Designing a minibinder for a DUF4065 domain-containing protein from Actinomycetes

Target sequence: MSDHTYRAIDIAKWFVAWADPEDALTNMKLQKLLYYAQGHHLGSNGKPLFSDSLQAWSHGPVVPAVYHEFKRFGAAPIELDDSDDFTWDRIDDDTSFYLGQVWNTYGGFTAARLRNMTHEEAPWLNAWGEGDLRGSTIAVDDMRSFFAPAAQR

Starting binder sequence: METVKQKLIELAIKYGLQEPIPESAVTDEDVRDNARDLKEDHDEMGMSKEDFEEAIKALKEFLK

Predicted structure:
Amino acid sequence: MSDHTYRAIDIAKWFVAWADPEDALTNMKLQKLLYYAQGHHLGSNGKPLFSDSLQAWSHGPVVPAVYHEFKRFGAAPIELDDSDDFTWDRIDDDTSFYLGQVWNTYGGFTAARLRNMTHEEAPWLNAWGEGDLRGSTIAVDDMRSFFAPAAQR
Amino acid sequence: METVKQKLIELAIKYGLQEPIPESAVTDEDVRDNARDLKEDHDEMGMSKEDFEEAIKALKEFLK
Repeated sequence: MSDHTYRAIDIAKWFVAWADPEDALTNMKLQKLLYYAQGHHLGSNGKPLFSDSLQAWSHGPVVPAVYHEFKRFGAAPIELDDSDDFTWDRIDDDTSFYLGQVWNTYGGFTAARLRNMTHEEAPWLNAWGEGDLRGSTIAVDDMRSFFAPAAQR
Repeated sequence: METVKQKLIELAIKYGLQEPIPESAVTDEDVRDNARDLKEDHDEMGMSKEDFEEAIKALKEFLK
């Protein structure tokens, strides 16, 4: 199995393309899905899924480059159009299966619920620092430790 | 004429914090929570100076 470290934007576009129209995917929900996808990948495999850093914002974990890419939609559902460079083969089959499992676990929650969940978890809390450290990078080691399977601790 | 609540909802929608639902469905608590996020995350979200000043002005009035 090859080592696959992606750009967060490619993972983000996978989620946008995967979402059904009835399950409209918004920018802030996408950010939380990216956080959980990265966290569980770190916890289970020890390696990041994507190379981009997550930052602790008041609204929860965010990958800034992805936020700004889709900022033009505001809170409306993100739509990929003909000018987007996404194709399904940018993500290998094993990773696509994994992302599907992330979607099945978290994709049914609202962005607000996902945000509230992250606010109770050590990786965001440690980076946020009671508001004194806003915009700080969420530590990879904190995510690896928090998302590690309990039986392996 | 746009109320301070409407202004805060408009800005929250623009920056991705509030789903575009009817204003009557947005609670005052939602407005306050989203306005706090606008204030705290304004640099990270790249809010324009104009939008940030409008948000702060509207929030001060909303909290009265």

Every structure here is predicted, and every verdict on binding comes from scoring a modelled interface, not from a measurement.

1. Q: What does swapping G to D at position 46, in a binder loop, do to the starting design? A: The new design is more likely to bind, by the model, and the swap is kept. Both glycine and aspartate hydrogen-bond to the target's K71 through the backbone, so the contacts do not explain the gain. A negative charge near that lysine may help.

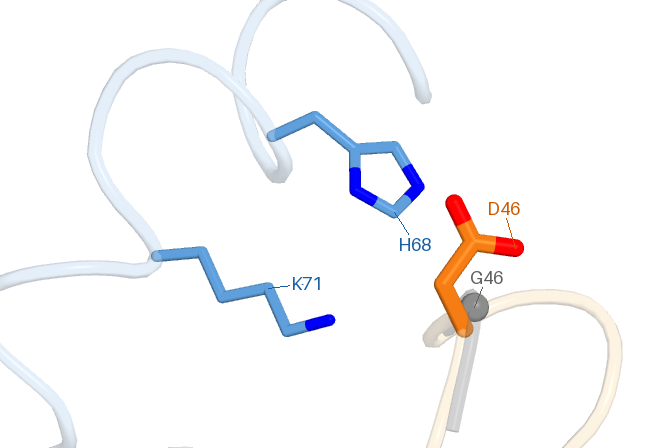
G to D at position 46 near target H68 and K71, with the old residue gray, the new one orange and the target's residues blue. Only one of the repeated predictions is pictured each time, with dashes for its possible hydrogen bonds; the text follows the consensus of the predictions, so the two can differ.

2. Q: What about H to A at position 42 with E to Q at position 44, both in the binder's second helix? A: By the score, this is superior to the best design so far, and both swaps carry forward. Position 42 has no lasting contact either way. Q44, like the glutamate, rests against target W57 and makes a backbone hydrogen bond to target H68. These contacts evidently need no charge, but they leave the improvement unexplained.

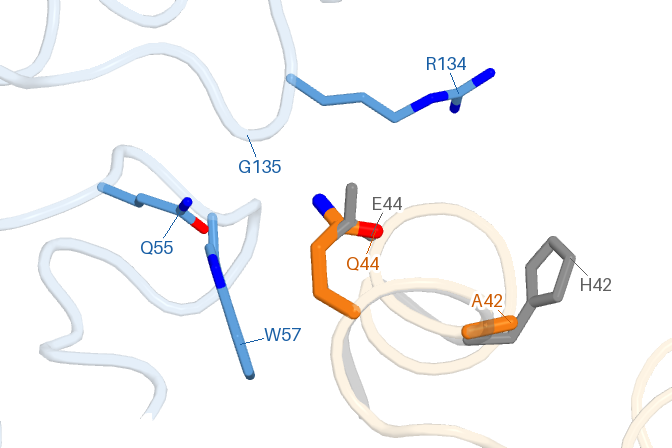
H to A at position 42 and E to Q at position 44, with target Q55, W57, R134 and G135.

3. Q: How does the binder fare with D to T at position 33 in its second helix and K to E at position 60 in its third? A: The model rates it more likely to bind, making it the best design so far. D33 lies against target R115, whereas T33 only grazes it, and position 60 has no regular partner before or after. No new contact accounts for the gain, and neither swap can be credited alone.

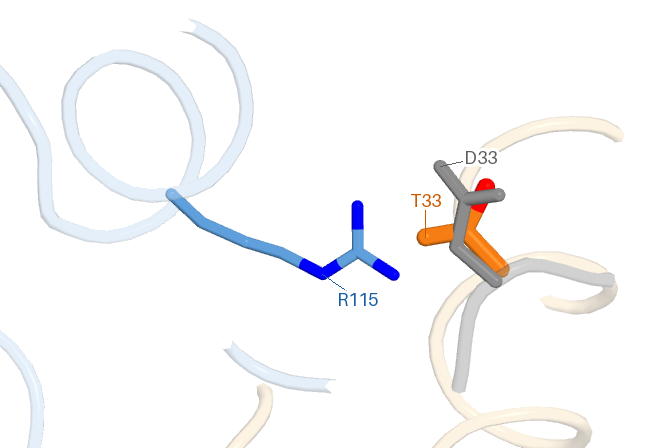
D to T at position 33, beside target R115.

4. Q: What follows from L to Y at loop position 17 and E to M at position 40 in the second helix? A: The score is about level, so neither swap is kept. Tyrosine preserves leucine's contacts with target M28 and H59. Methionine gives up the salt bridge to target R134 but lies against target S58, W128 and R134, with a backbone hydrogen bond to the last. Binder D37 loses its salt bridge to target R115 and gains a hydrogen bond to target H59. The gains and losses may cancel.

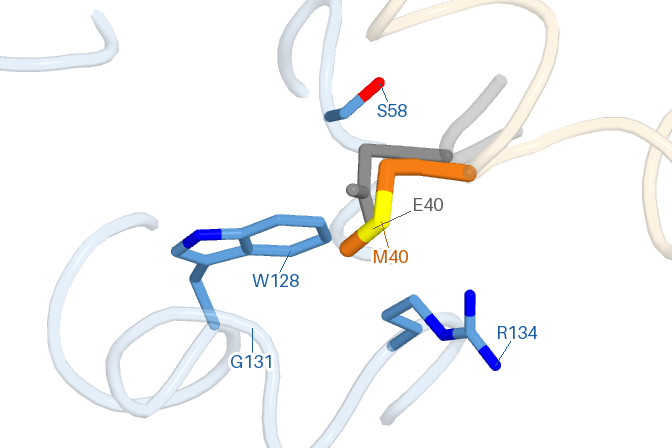
E to M at position 40, with target S58, W128, G131 and R134.

5. Q: What if the second helix takes D to Q at position 41 and M to E at position 45? A: The design is far less likely to bind, by the model, and is dropped. It has no reliable placement on the target, so only the old contacts offer clues. D41 hydrogen-bonds to the backbone of target S58 and H59, while M45 nestles against target W57 and Y67. A longer side chain could spoil those bonds, and a charge may suit the aromatic surface poorly.

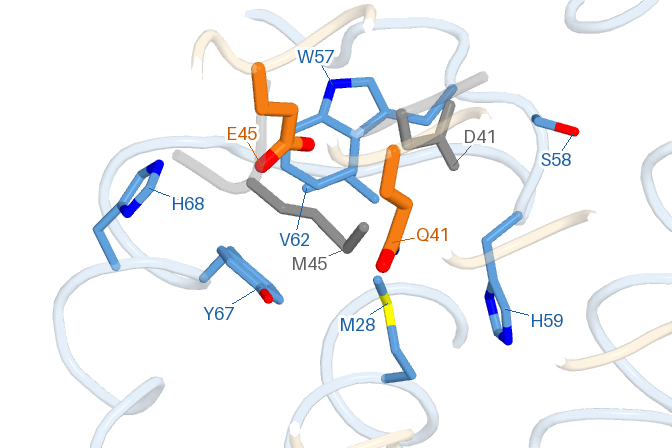
D to Q at position 41 and M to E at position 45, overlaid on the earlier pose near target W57, S58, H59 and Y67.

6. Q: How do I to R at position 13, in the first helix, and E to Y at position 40 compare with the best design so far? A: The pair is far inferior by the score and is discarded. The model cannot place this binder with confidence. I13 bonds to target A75 backbone to backbone, which arginine could also do, but tyrosine cannot replace E40's salt bridge to target R134. That makes position 40 the likelier cause, without proving it.

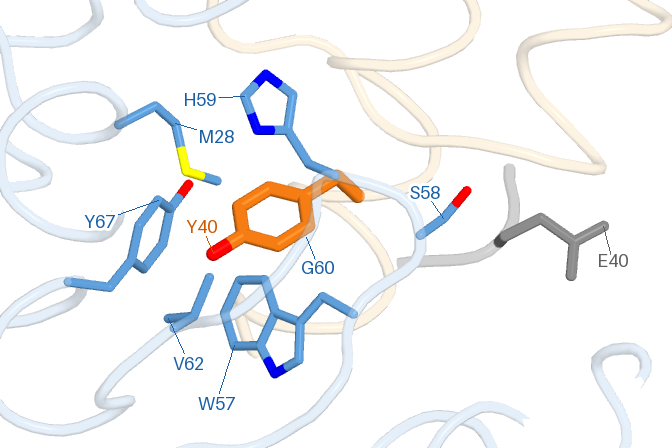
E to Y at position 40, overlaid on the earlier pose, with target residues including W57, S58, H59 and Y67.

7. Q: And I to V at position 13 with E to K at position 40? A: By the model, binding is much less likely, and neither swap stays. V13 keeps the backbone bond to target A75. K40 touches target W128 and R134, but the salt bridge is gone, and the two positive charges plausibly repel. Elsewhere, binder L17 loses contact with target M28, binder P20 leaves target A75, and binder D37 loses its salt bridge to target R115.

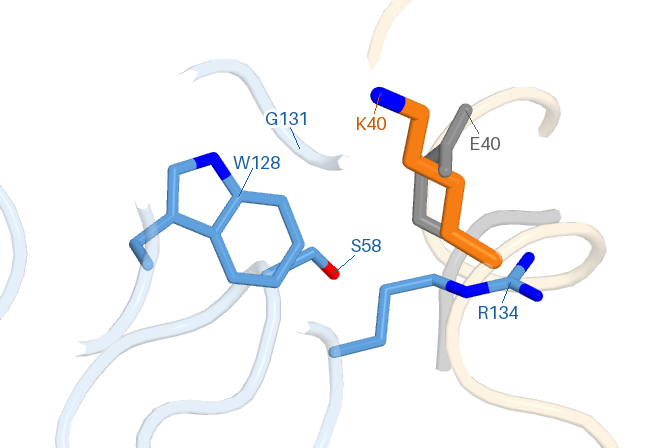
E to K at position 40, with target S58, W128, G131 and R134.

8. Q: What comes of T to E at position 33 with E to I at position 40? A: The result is greatly inferior by the score and is set aside. E33 finds no lasting partner, whereas T33 brushes target R115. I40 still touches target S58 but has a backbone hydrogen bond to target R134 in place of the salt bridge. The lost charge pair may be responsible, though position 33 could contribute.

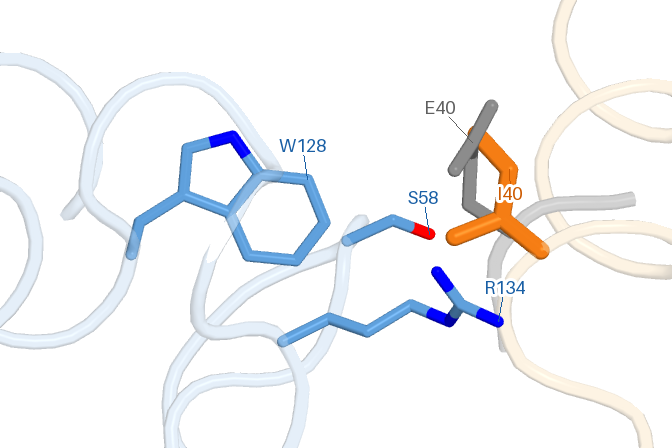
E to I at position 40, with target S58, W128 and R134.

9. Q: What does L to A at position 17 do on its own? A: It makes the design far less likely to bind, by the model, so leucine stays. L17 reaches from its loop to target M28 and H59, and with alanine no dependable complex emerges. A lone methyl group is probably too small to support this part of the interface.

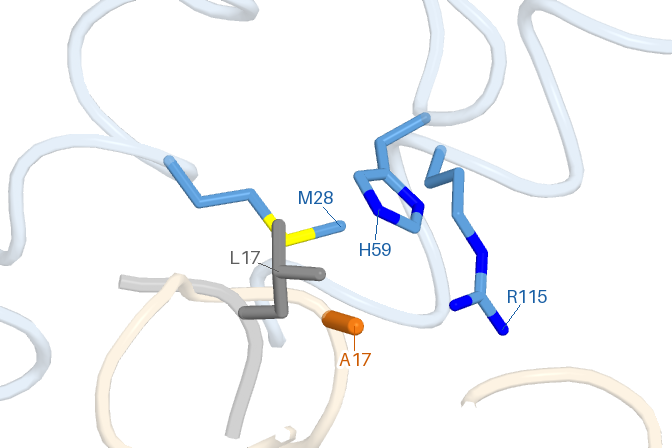
L to A at position 17, with target M28, H59 and R115.

10. Q: How about I to Y at position 13, Y to V at position 15 and Q to V at position 44 together? A: By the score, this design is far inferior, and it goes no further. Its position on the target is uncertain. In the best design so far, Y15 in the first helix leans on target K71, Q44 on target W57, and I13 bonds to target A75. Short, branched valines may miss those surfaces or unsettle the helices, but the three effects cannot be separated.

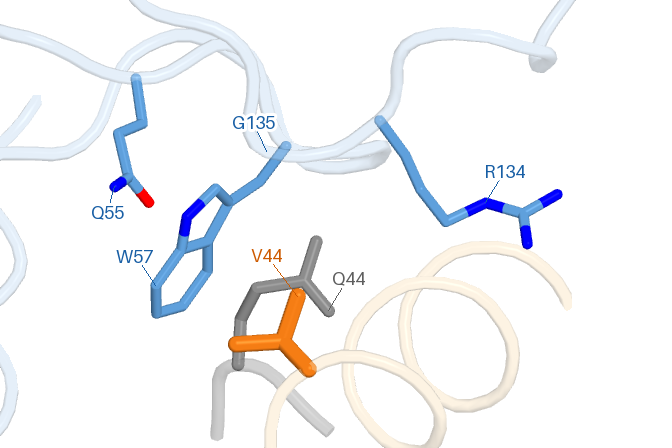
Q to V at position 44, overlaid on the earlier pose near target Q55, W57, R134 and G135.

11. Q: What happens with two loop swaps, Q to R at position 18 and D to N at position 46? A: The model finds binding far less likely, and both are left behind. No trustworthy pose is available. Beforehand, Q18 only skims target A75, and D46 bonds to target K71 through its backbone, so the contacts explain little. Both swaps make the binder more positive, which may be unwelcome at a site bearing target K71, R115 and R134.

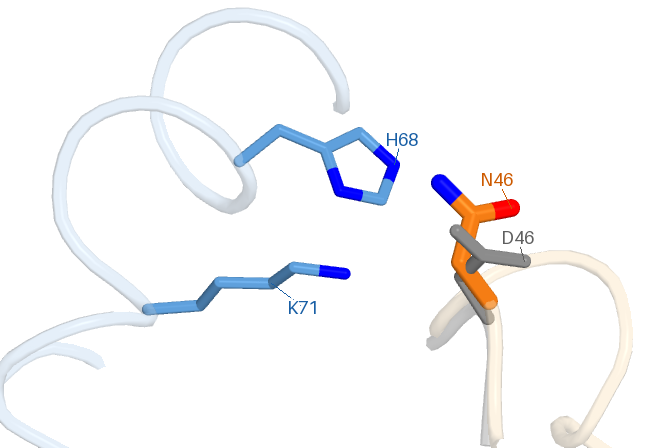
D to N at position 46, with target H68 and K71.

12. Q: Where do L to T at position 17 and T to S at position 27, both in loops, leave the binder? A: It is superior by the score and becomes the best design so far. T17 keeps the contact with target H59 but lets go of target M28, while position 27 has no consistent contact. Since leucine, tyrosine and threonine are all tolerated at 17 and alanine is not, reaching H59 may matter more than reaching M28. Which swap brings the gain is unresolved.

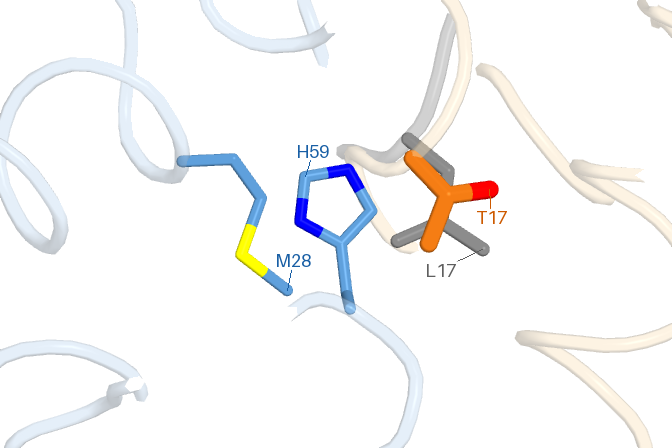
L to T at position 17, with target M28 and H59.

13. Q: What is the effect of K to Q at position 7 and I to R at position 13 in the first helix, plus A to E at loop position 25? A: This design is more likely to bind, by the model, and all three swaps carry forward. R13 retains isoleucine's backbone bond and packing with target A75, and the other two positions make no stable contact, so the gain has no clear source. Arginine's acceptability here strengthens the suspicion that Y40 is the problem in design 6.

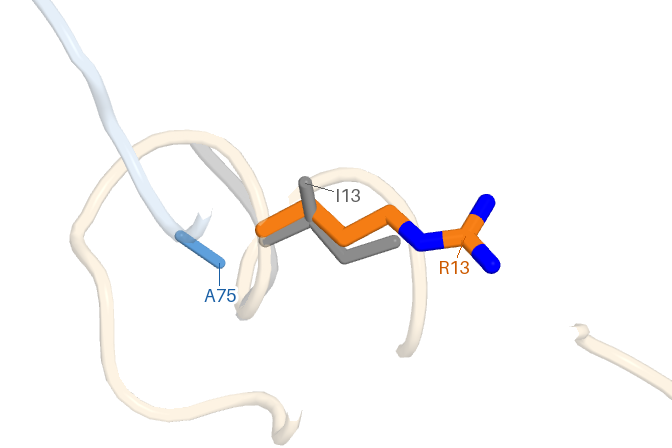
I to R at position 13, beside target A75.

14. Q: What results from E to D at loop position 19 and D to G at position 37 in the second helix? A: The design is inferior by the score and is not adopted. In the best design so far, E19 hydrogen-bonds to the backbone of target A111 and A112, and D19 does too. Glycine, however, forfeits D37's hydrogen bond to target S58 and salt bridge to target R115. Binder N34 gains a bond to R115, and binder D41 and M45 now rest on target H59, apparently without making up the loss.

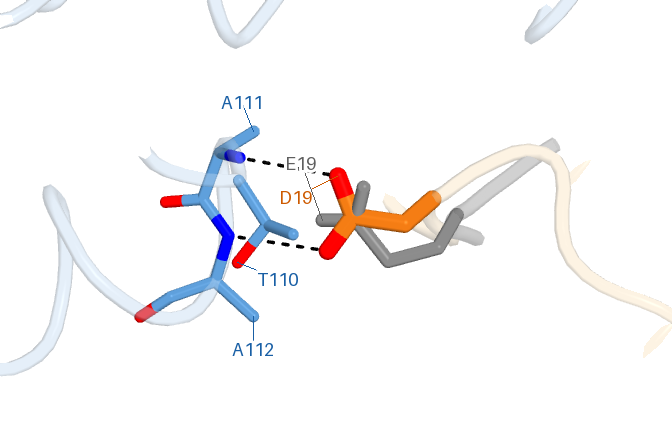
E to D at position 19, with target T110, A111 and A112.

15. Q: What if E to D at position 19 is paired with P to V at position 20? A: Binding is less likely, by the model, so the best design so far stands. D19 keeps the hydrogen bonds to target A111 and A112 but no longer packs against them. V20 touches target A75 where proline touches target T26, and binder T17 gains a backbone bond to target H59. The shorter acid or the loss of proline's rigidity may weaken the loop's fit.

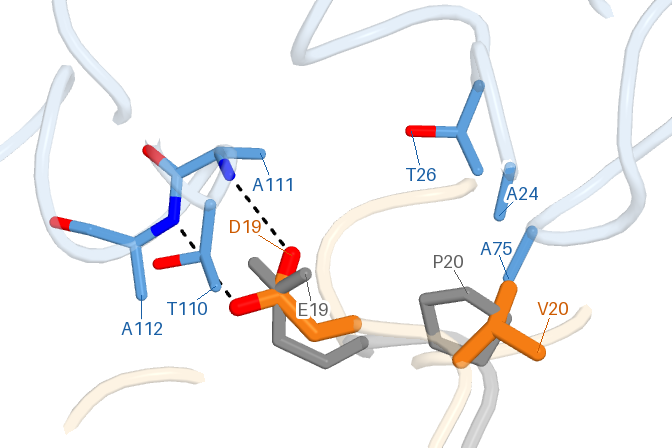
E to D at position 19 and P to V at position 20, with target T26, A75, A111 and A112.

16. Q: How does the binder respond to R to K at position 13, Y to F at position 15 and D to E at position 37? A: It is far inferior by the score, and none of the swaps is kept. The model offers no convincing placement to compare with R13 on target A75, Y15 on target Y67 and K71, and D37 on target S58, H59 and R115. Glutamate's extra length or the missing tyrosine hydroxyl could matter, but no single cause is isolated.

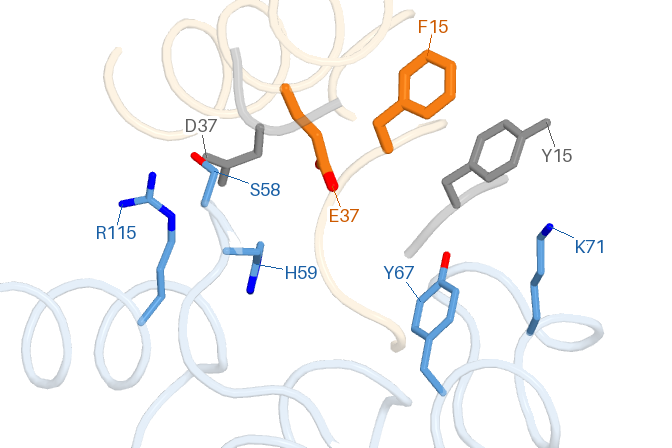
D to E at position 37 and Y to F at position 15, overlaid on the earlier pose near target S58, H59, Y67, K71 and R115.

Design 13 is the best overall. It is far superior to the starting binder by the score, and its interface is predicted with confidence.

Final binder sequence: METVKQQLIELARKYGTQEPIPESEVSDEDVRTNARDLKEDADQMDMSKEDFEEAIKALEEFLK

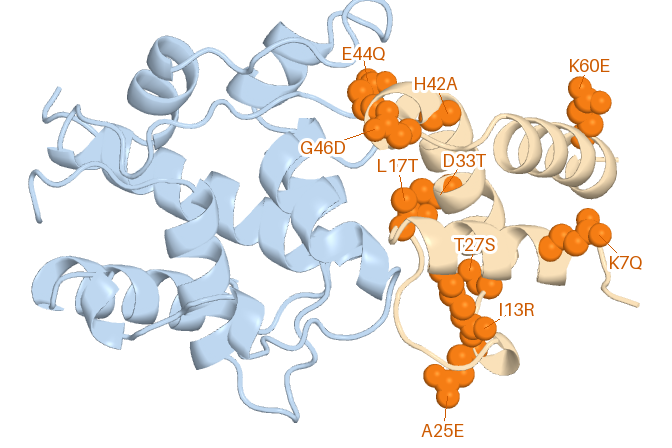
The whole final complex, with the target pale blue, the binder pale orange and side chains that differ from the start as orange spheres.

The predictions favor an acidic face on the binder's second helix. D37 pairs with target R115, E40 pairs with target R134, and D41 hydrogen-bonds to the backbone of target S58 and H59. Beside them, uncharged Q44 and hydrophobic M45 cover target W57, with M45 also reaching target Y67. Aspartate is preferred to glycine at binder position 46, near target K71.

In the binder's first helix and following loop, the favored design has tyrosine at 15 against target K71, a side chain at 17 large enough to reach target H59, glutamate at 19 for target A111 and A112, and proline at 20 against target T26. Position 13 bonds to target A75 through its backbone and accepts isoleucine or arginine.

The clearest thing to avoid is alanine at binder position 17. With less certainty, because these swaps come in combinations, the predictions also disfavor replacing D37, D41 or Y15, putting a charge at 45, shortening E19, and placing lysine, tyrosine or isoleucine at 40, where only the design with methionine holds level with glutamate.